Our target is an HTH lysR-type domain-containing protein from Gemmatimonadota, possibly just one domain of it.

Target sequence: MSQLQPRHKLWLTWKGRFLMGPRYLRFLEAVDETGTIRAAGQEVGWSYRTCLNRLREMERVLGEKVLATKRGGVSRGGARLTPAARRLVKLFTSWRSAAIRASDAAFRKLVRR

Starting antibody Fv, numbered sequentially along each chain: VH: QVQLVQSGAEVKKPGSSVKVSCKASGYTFKLYQTHWVRQAPGQGLEWMGWIIAGFGIIQYNEKFKGRVTITADKSTSTAYMELSSLRSEDTAVYYCARLSNRHAYWGQGTTVTVSS VL: DIQMTQSPSSLSASVGDRVTITCKASQNIDSYLAWYQQKPGKAPKSLISSTGSLQSGVPSRFSGSGSGTDFTLTISSLQPEDFATYFCQQSETNPYTFGQGTKVEIK

Predicted structure:
């Protein structure tokens, strides 16, 4: 029983529709880290077309823009998160941390019984 | 972990060139912006330019245009900055950095001294 | 070029004091403002990105706020290890520019 470890699959919906999951989170973080959609896609194993399709769907579901273009000559694929998208990333990260802590605590209690 | 390790200190004469290297590790180098920033003694930080090696995208501070060349070698995960026609006012610590809208990681700095 | 002006250029404070450093941009930079700490002989260390996003491992006594042209770094309770020079930096437009720095000395 000491070798059993709980695992988690977490995602957010908006009005009953899929909004984002863990790979979406990593993609959004990678946009701010790399400064381009193409580089961010490569970080998470998505083609550029997949990146664009998933961004469009997120924006449709959320009703807000997720990316903003950055001035300075990288307009094709150049990007950074909007304030709304940054709030989503922070929310997902904080929520996941709290959920994992609560789940681990519950599992530890049950295994010790 | 992200690490940037720069080449050693250099002493140069006016009119010559210097090429500083920056070896990256702990991440997919070619996908990130590698920046060059310098700091003259007792002065603030001055941005020189950046490169994304994987896409061949380079941006320069126009102040240095014509004297600075930024390059990278994807196979060794190494960025380079070459500054030509050196003057005494180019005496500074030169940093490479991975800068972004989330995290910043800095090399240890390379001191370049230009004196006759 | 966007000029970044910090205030004050230096200050002295006691351990436990609340310290506030301001950074003013010559034009709107939205939220694209970072804060760095630099100790003598060392490379800069990232504290805050995107105005208020704390870097991993940075103590919660550091915070950032502002938007547009006016930005603030706050240290809620100054500690001895916070003796350093602090720089703001804008990444809205090329060339990226830094404030001139604020030297914080502990009394």
């Amino acid at each position: 029983m000491s070798q059993l470890q709980p695992r988690h699959k977490l995602w957010l919906t908006w009005k009953g529709r899929f909004l984002m999951g863990p790979r979406y989170l990593r993609f959004l973080e990678a946009v701010d880290e790399t400064g381009t959609i193409r580089a961010a896609g490569q970080e998470v194993g998505w083609s550029y077309r997949t990146c664009l399709n998933r961004l469009r769907e997120m924006e449709r579901v959320l009703g807000e823009k997720v990316l903003a273009t950055k001035r300075g000559g990288v307009s094709r694929g150049g990007a950074r998160l909007t304030p709304a998208a940054r709030r989503l990333v922070k929310l997902f990260t904080s929520w996941r941390s709290a959920a994992i802590r609560a789940s681990d605590a519950a599992f530890r209690k049950l295994v010790r019984r | 972990q992200v690490q940037l390790v720069q080449s050693g200190a250099e002493v140069k004469k006016p009119g010559s060139s210097v090429k500083v290297s920056c070896k990256a590790s702990g991440y997919t180098f070619k996908l990130y912006q590698t920046h060059w920033v310098r700091q003259a003694p007792g002065q603030g930080l001055e941005w020189m330019g950046w490169i994304i090696a994987g896409f061949g995208i380079i941006q320069y501070n126009e102040k240095f245009k014509g004297r600075v060349t930024i390059t990278a070698d994807k196979s060794t995960s190494t960025a380079y900055m070459e500054l030509s026609s050196l003057r005494s006012e180019d005496t500074a610590v030169y940093y490479c950095a991975r800068l972004s809208n989330r995290h910043a990681y800095w090399g240890q700095g390379t001191t370049v001294t230009v004196s006759s | 070029d966007i000029q970044m002006t910090q205030s004050p250029s230096s200050l002295s404070a006691s351990v436990g004091d609340r310290v506030t450093i301001t950074c003013k941009a010559s034009q709107n930079i939205d939220s694209y403002l970072a804060w760095y700490q630099q100790k003598p002989g060392k490379a800069p260390k990232s504290l805050i990105s995107s105005t208020g996003s704390l870097q991993s491992g940075v103590p919660s006594r550091f915070s950032g706020s502002g938007s547009g042209t006016d930005f603030t770094l706050t240290i809620s309770s100054l500690q001895p290890e916070d003796f350093a020079t602090y720089f703001c930096q804008q990444s809205e437009t090329n060339p990226y520019t830094f404030g001139q720095g604020t030297k914080v000395e502990i009394k």

Every structure and effect here comes from comparing computed models, and none is measured.

## Mutant 1: heavy-chain 55 and 102

We begin with heavy-chain F55W+R102K. F55 rests against the target's R38 and A39, while R102 lies along its E29, D32 and E33, forming salt bridges to both glutamates. With these edits, the complex is predicted to be far less stable. No reliable pose emerges, so we cannot inspect new contacts. Tryptophan may be too bulky, or lysine may poorly replace arginine's broad charged tip.

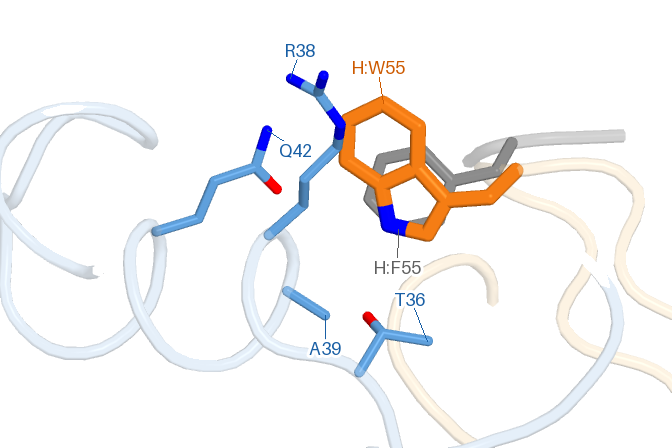
Heavy-chain F55W near target R38, A39 and Q42, with the old side chain gray, the new one orange and target residues blue. Dashes in these pictures mark polar contacts in a single prediction; the text follows the consensus of the predictions, so the two can differ.

## Mutant 2: heavy-chain 31, light-chain 50

Next is heavy-chain L31V + light-chain S50E. The leucine sits against target A39, Q42 and E43, and the serine against target R86. The predicted outcome is a large loss of affinity, with no trustworthy placement. Glutamate beside arginine sounds attractive, and valine may simply be too short, but we cannot separate their effects.

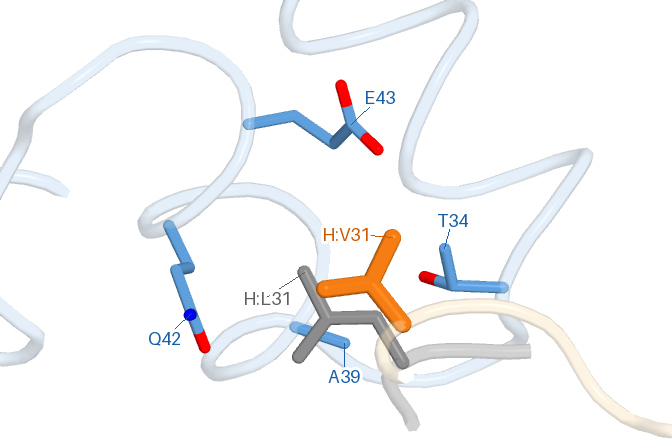
Heavy-chain L31V beside target A39, Q42 and E43.

## Mutant 3: heavy-chain 100, light-chain 50

Now take heavy-chain S100L + light-chain S50Y. S100, in CDR-H3, hydrogen-bonds to target E33, and S50 touches target R86. The model gives us a much worse binder and cannot settle on a pose. Leucine cannot make serine's hydrogen bond, and either larger side chain might crowd the interface.

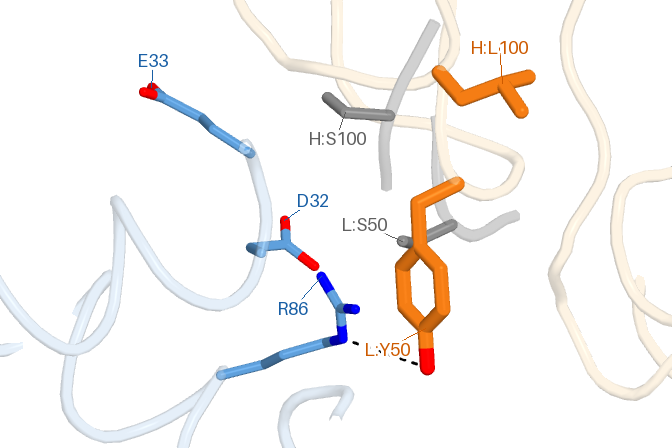
Heavy-chain S100L and light-chain S50Y with target D32, E33 and R86.

## Mutant 4: heavy-chain 101, light-chain 95

Consider heavy-chain N101G + light-chain P95S. N101 nestles against target D32, their backbones hydrogen-bonded, while P95 has no lasting target contact. Once these edits are made, the predicted interaction is severely undermined, and the pose becomes uncertain. Both edits add backbone freedom, which could loosen the binding loops.

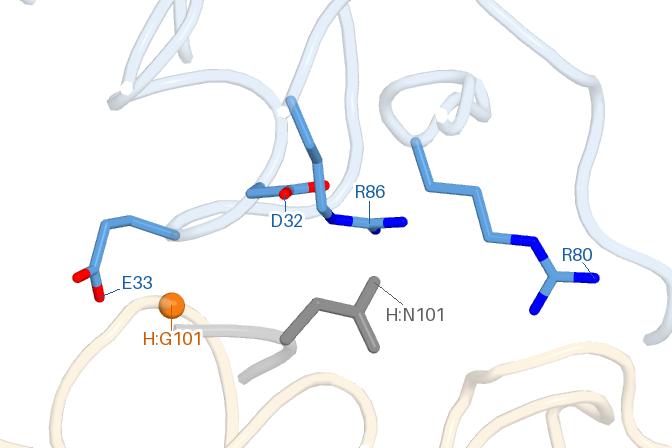
Heavy-chain N101G, overlaid on the parent's pose, near target D32 and E33.

## Mutant 5: heavy-chain 102

Heavy-chain R102Y replaces the arginine that pairs with target E29 and E33. For this mutant, predicted binding deteriorates sharply, again without a dependable pose. As this is a lone edit, we can reasonably infer that the acidic patch favors arginine's positive charge over a neutral ring.

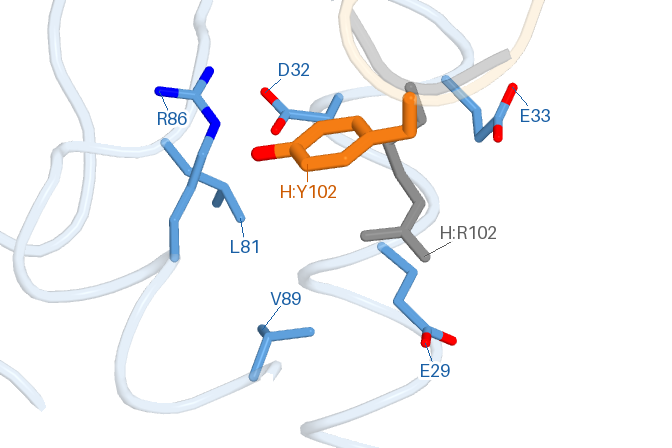
Heavy-chain R102Y, overlaid on the parent's pose, with target E29, D32 and E33.

## Mutant 6: light-chain 51 and 93

In light-chain T51Y+T93S, the first threonine, in CDR-L2, makes no steady contact, and the second grazes target R71. With this pair, the complex is expected to be more stable.

Y51 now hydrogen-bonds to target D32 and lies against D32 and R86, while S93 stays clear of the target. Heavy-chain R102 gains a salt bridge to target D32, and light-chain D30 gains one to target R86, although light-chain S50 loses its packing there. Tyrosine's longer reach is a plausible explanation, but the edits are not tested apart. This mutant becomes the parent.

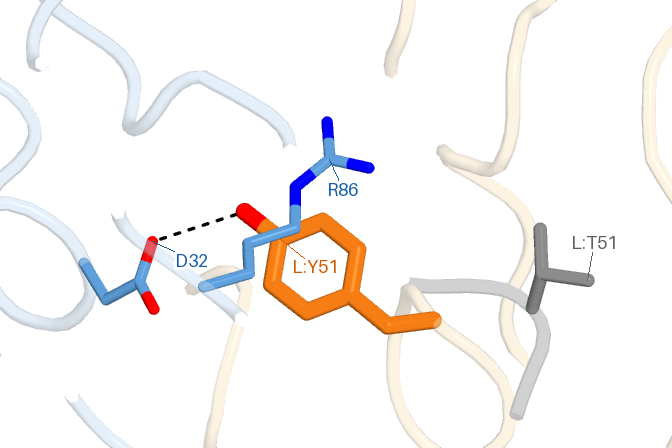
Light-chain T51Y beside target D32 and R86.

## Mutant 7: heavy-chain 98

Heavy-chain R98Y changes a CDR-H3 arginine that forms a salt bridge with target E33. The prediction is a steep drop in affinity, with no credible pose. E33 probably needs that countercharge, which tyrosine cannot supply.

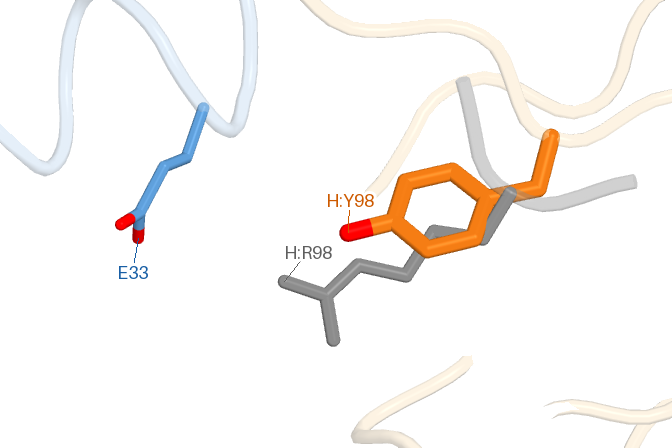
Heavy-chain R98Y with target E33.

## Mutant 8: light-chain 95

Light-chain P95D revisits the CDR-L3 proline, which has no stable contact with the target. This gives a better binder in the model.

D95 only brushes target G72 and G73, which hardly explains the gain. Elsewhere, light-chain D30 pairs with target R80, light-chain Y32 hydrogen-bonds to the backbone of target L81, and heavy-chain I52 meets target T36. Other contacts go, including heavy-chain I57 against target R76. The binder may be seating itself differently. We carry P95D forward.

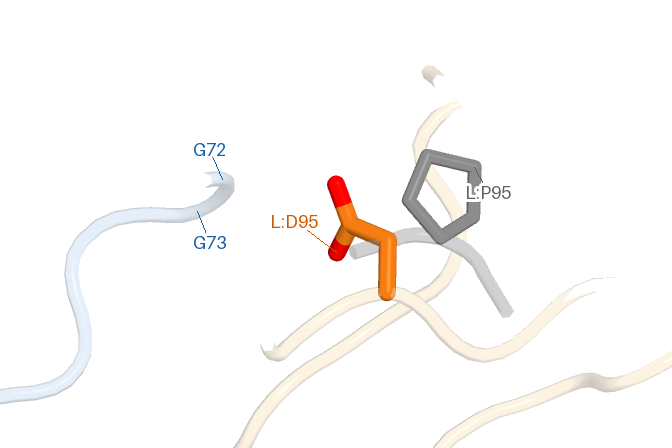
Light-chain P95D near target G72 and G73, with the old binder overlaid on the new pose.

## Mutant 9: light-chain 92 and 95

Next comes light-chain E92W+D95L. E92 forms a salt bridge with target R80, and D95 skims the target's G72 and G73. After these edits, the modelled interaction is roughly preserved.

W92 rests on target A68 and R80 and hydrogen-bonds to R80 through its backbone, while L95 makes no steady contact. Light-chain D30 also loses its salt bridge to R80. New packing and backbone bonds may offset the lost charge pairs. We keep the parent.

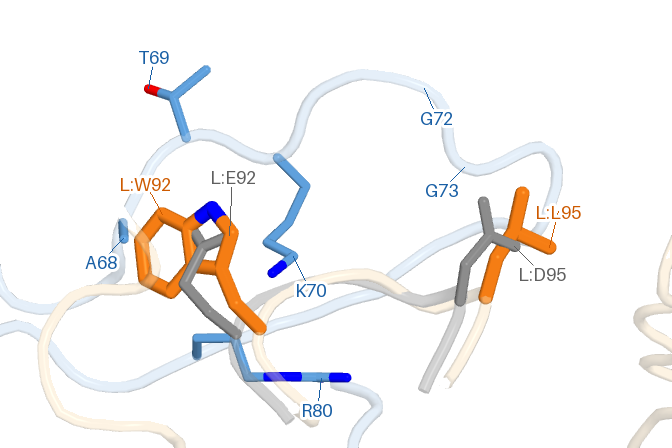
Light-chain E92W+D95L with target A68, G72, G73 and R80.

## Mutant 10: heavy-chain 28, light-chain 96

Now we try heavy-chain T28R + light-chain Y96W. T28, in CDR-H1, has no regular target contact, and Y96 hydrogen-bonds to target K70. For this mutant, predicted binding improves.

R28 reaches target E43 and forms a salt bridge, whereas W96 gives up the hydrogen bond and scarcely touches K70. The new charge pair is the likelier contributor, though neither edit is isolated. Both go into the new parent.

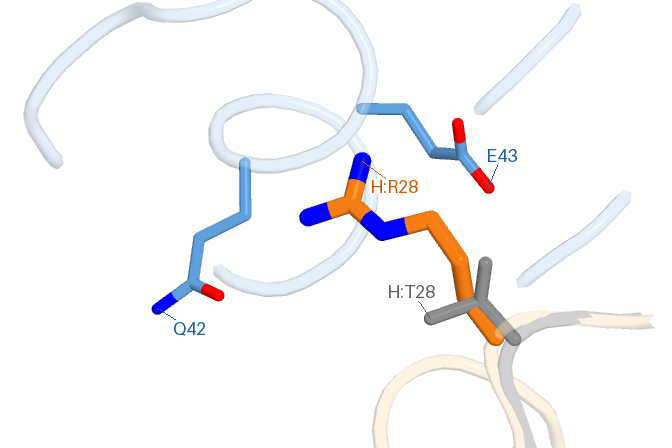
Heavy-chain T28R beside target Q42 and E43.

## Mutant 11: light-chain 32 and 50

Look at light-chain Y32G+S50A. Y32 lies against target R80 and R86 and hydrogen-bonds to the backbone of L81. In this parent, S50 hydrogen-bonds to target R86 through both side chain and backbone. With these edits, the computed complex is less stable.

Neither new residue holds a target contact, and light-chain S31 also lets go of R86. Removing the ring and the hydroxyl probably leaves these target arginines poorly supported.

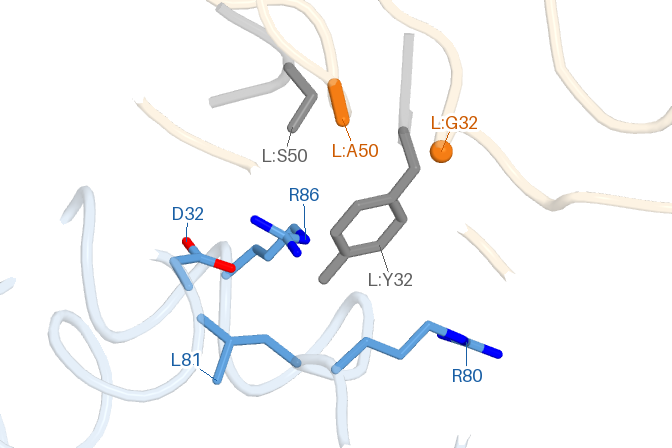
Light-chain Y32G+S50A with target R80, L81 and R86.

## Mutant 12: heavy-chain 100, light-chain 50

Heavy-chain S100H + light-chain S50G replaces the serines that hydrogen-bond to target E33 and R86, respectively. The predicted outcome is a large loss of affinity, and no convincing pose remains. Histidine, like leucine earlier, may be too big at position 100, but each arrives alongside an edit to light-chain S50.

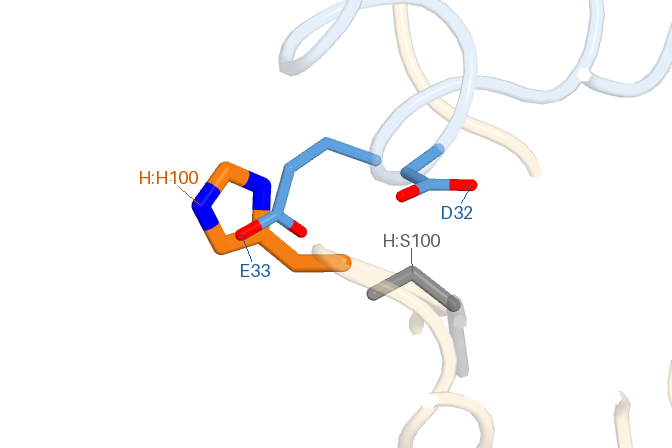
Heavy-chain S100H, overlaid on the parent's pose, near target D32 and E33.

## Mutant 13: heavy-chain 28 and 57

In heavy-chain R28K+I57P, the arginine pairs with target E43, and the isoleucine lightly touches target T36, S75 and R76. The model shows essentially no change in binding. K28 keeps the salt bridge, and P57 just grazes S75. Either positive side chain seems to serve at 28, and 57 appears peripheral. The parent stays.

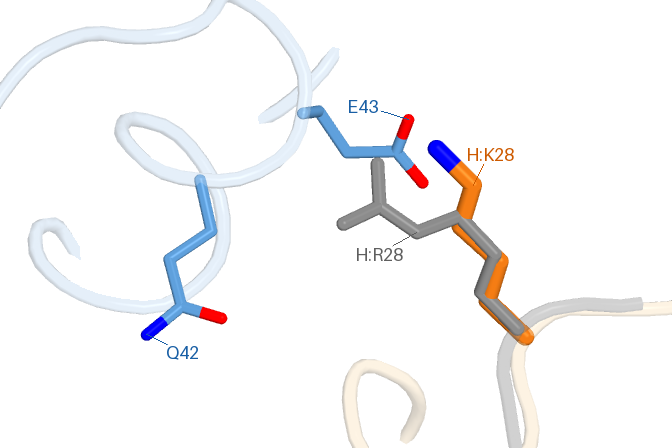
Heavy-chain R28K with target Q42 and E43.

## Mutant 14: heavy-chain 50, light-chain 50

Take heavy-chain W50Y + light-chain S50G. In this parent, W50 has no persistent target contact, while S50 hydrogen-bonds to target R86. Once both edits are made, the predicted interaction is weakened.

Neither replacement engages the target. Light-chain Y51 gains contacts with target D32 and R86, but heavy-chain R98, S100 and H103 all lose their bonds to target E33. Either edit might shift the binder enough to disturb that network.

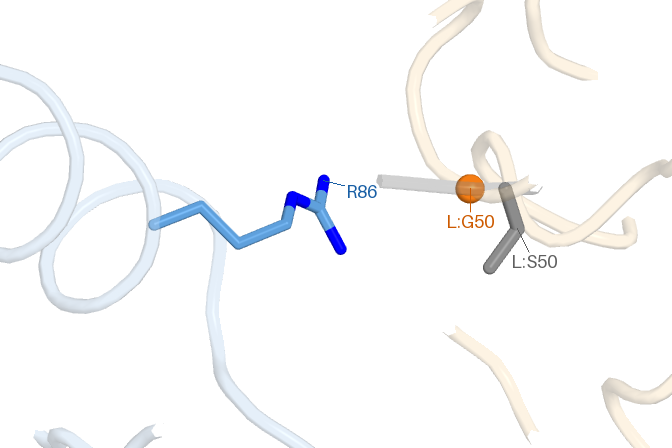
Light-chain S50G beside target R86.

## Mutant 15: heavy-chain 102

We return to heavy-chain R102Y, now in a parent whose arginine forms salt bridges with target E29 and D32. Binding is predicted to deteriorate, though less drastically than before.

Y102 still lies along target E29, D32 and E33, but without salt bridges. Heavy-chain R98, S100 and H103 again lose their bonds to E33, and new hydrogen bonds elsewhere do not make up for it. Covering this patch is apparently no substitute for matching its charge.

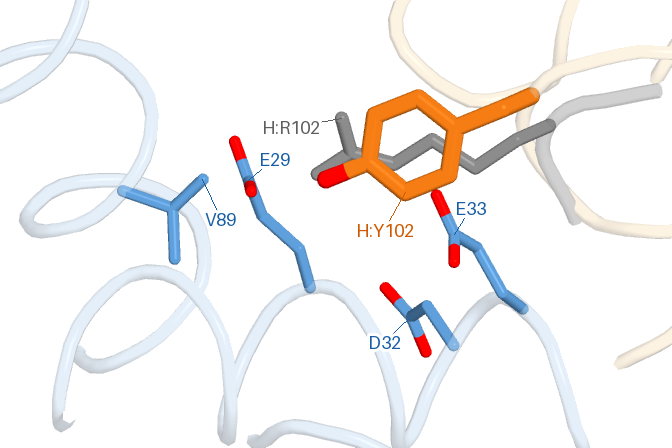
Heavy-chain R102Y with target E29, D32 and E33.

## What this target wants

The best design is mutant 10, predicted to bind far better than the start, with a confidently modelled interface. It carries heavy-chain T28R and light-chain T51Y+T93S+P95D+Y96W.

Its sequence: VH: QVQLVQSGAEVKKPGSSVKVSCKASGYRFKLYQTHWVRQAPGQGLEWMGWIIAGFGIIQYNEKFKGRVTITADKSTSTAYMELSSLRSEDTAVYYCARLSNRHAYWGQGTTVTVSS VL: DIQMTQSPSSLSASVGDRVTITCKASQNIDSYLAWYQQKPGKAPKSLISSYGSLQSGVPSRFSGSGSGTDFTLTISSLQPEDFATYFCQQSESNDWTFGQGTKVEIK

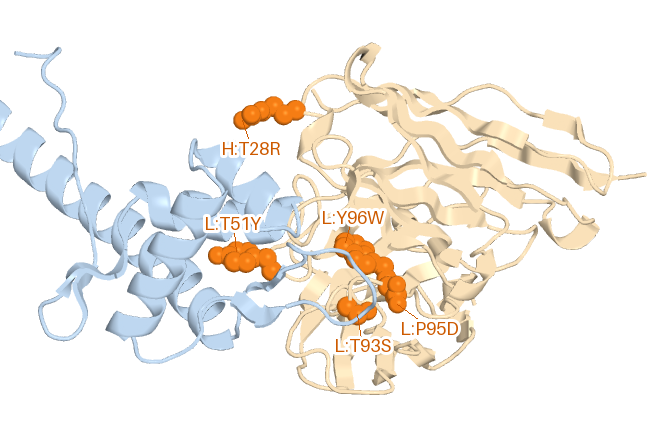
The whole final complex, with the target pale blue, the binder pale orange and side chains that differ from the start as orange spheres.

The predictions favor, above all, a positive, polar CDR-H3 against the target's acidic E29, D32 and E33. That means arginines at heavy-chain 98 and 102, with S100 and H103 hydrogen-bonding to E33 and N101 against D32. Nearby, they favor arginine or lysine at heavy-chain 28 for target E43, and retain heavy-chain L31 and F55 packed around target A39.

The light chain faces a more basic surface. Here the favored design has Y32 against target R80 and R86, S50 bonded to R86, and Y51 against target V89 and K90. Light-chain D30 and E92 supply countercharge to target R80, although tryptophan at 92 is tolerated in combination. Aspartate beats proline at light-chain 95, for unclear reasons.

The clearest thing to avoid is trading either CDR-H3 arginine for tyrosine. With less certainty, because the edits come in pairs, the predictions also discourage enlarging heavy-chain S100, replacing light-chain S50 or stripping away the ring of light-chain Y32.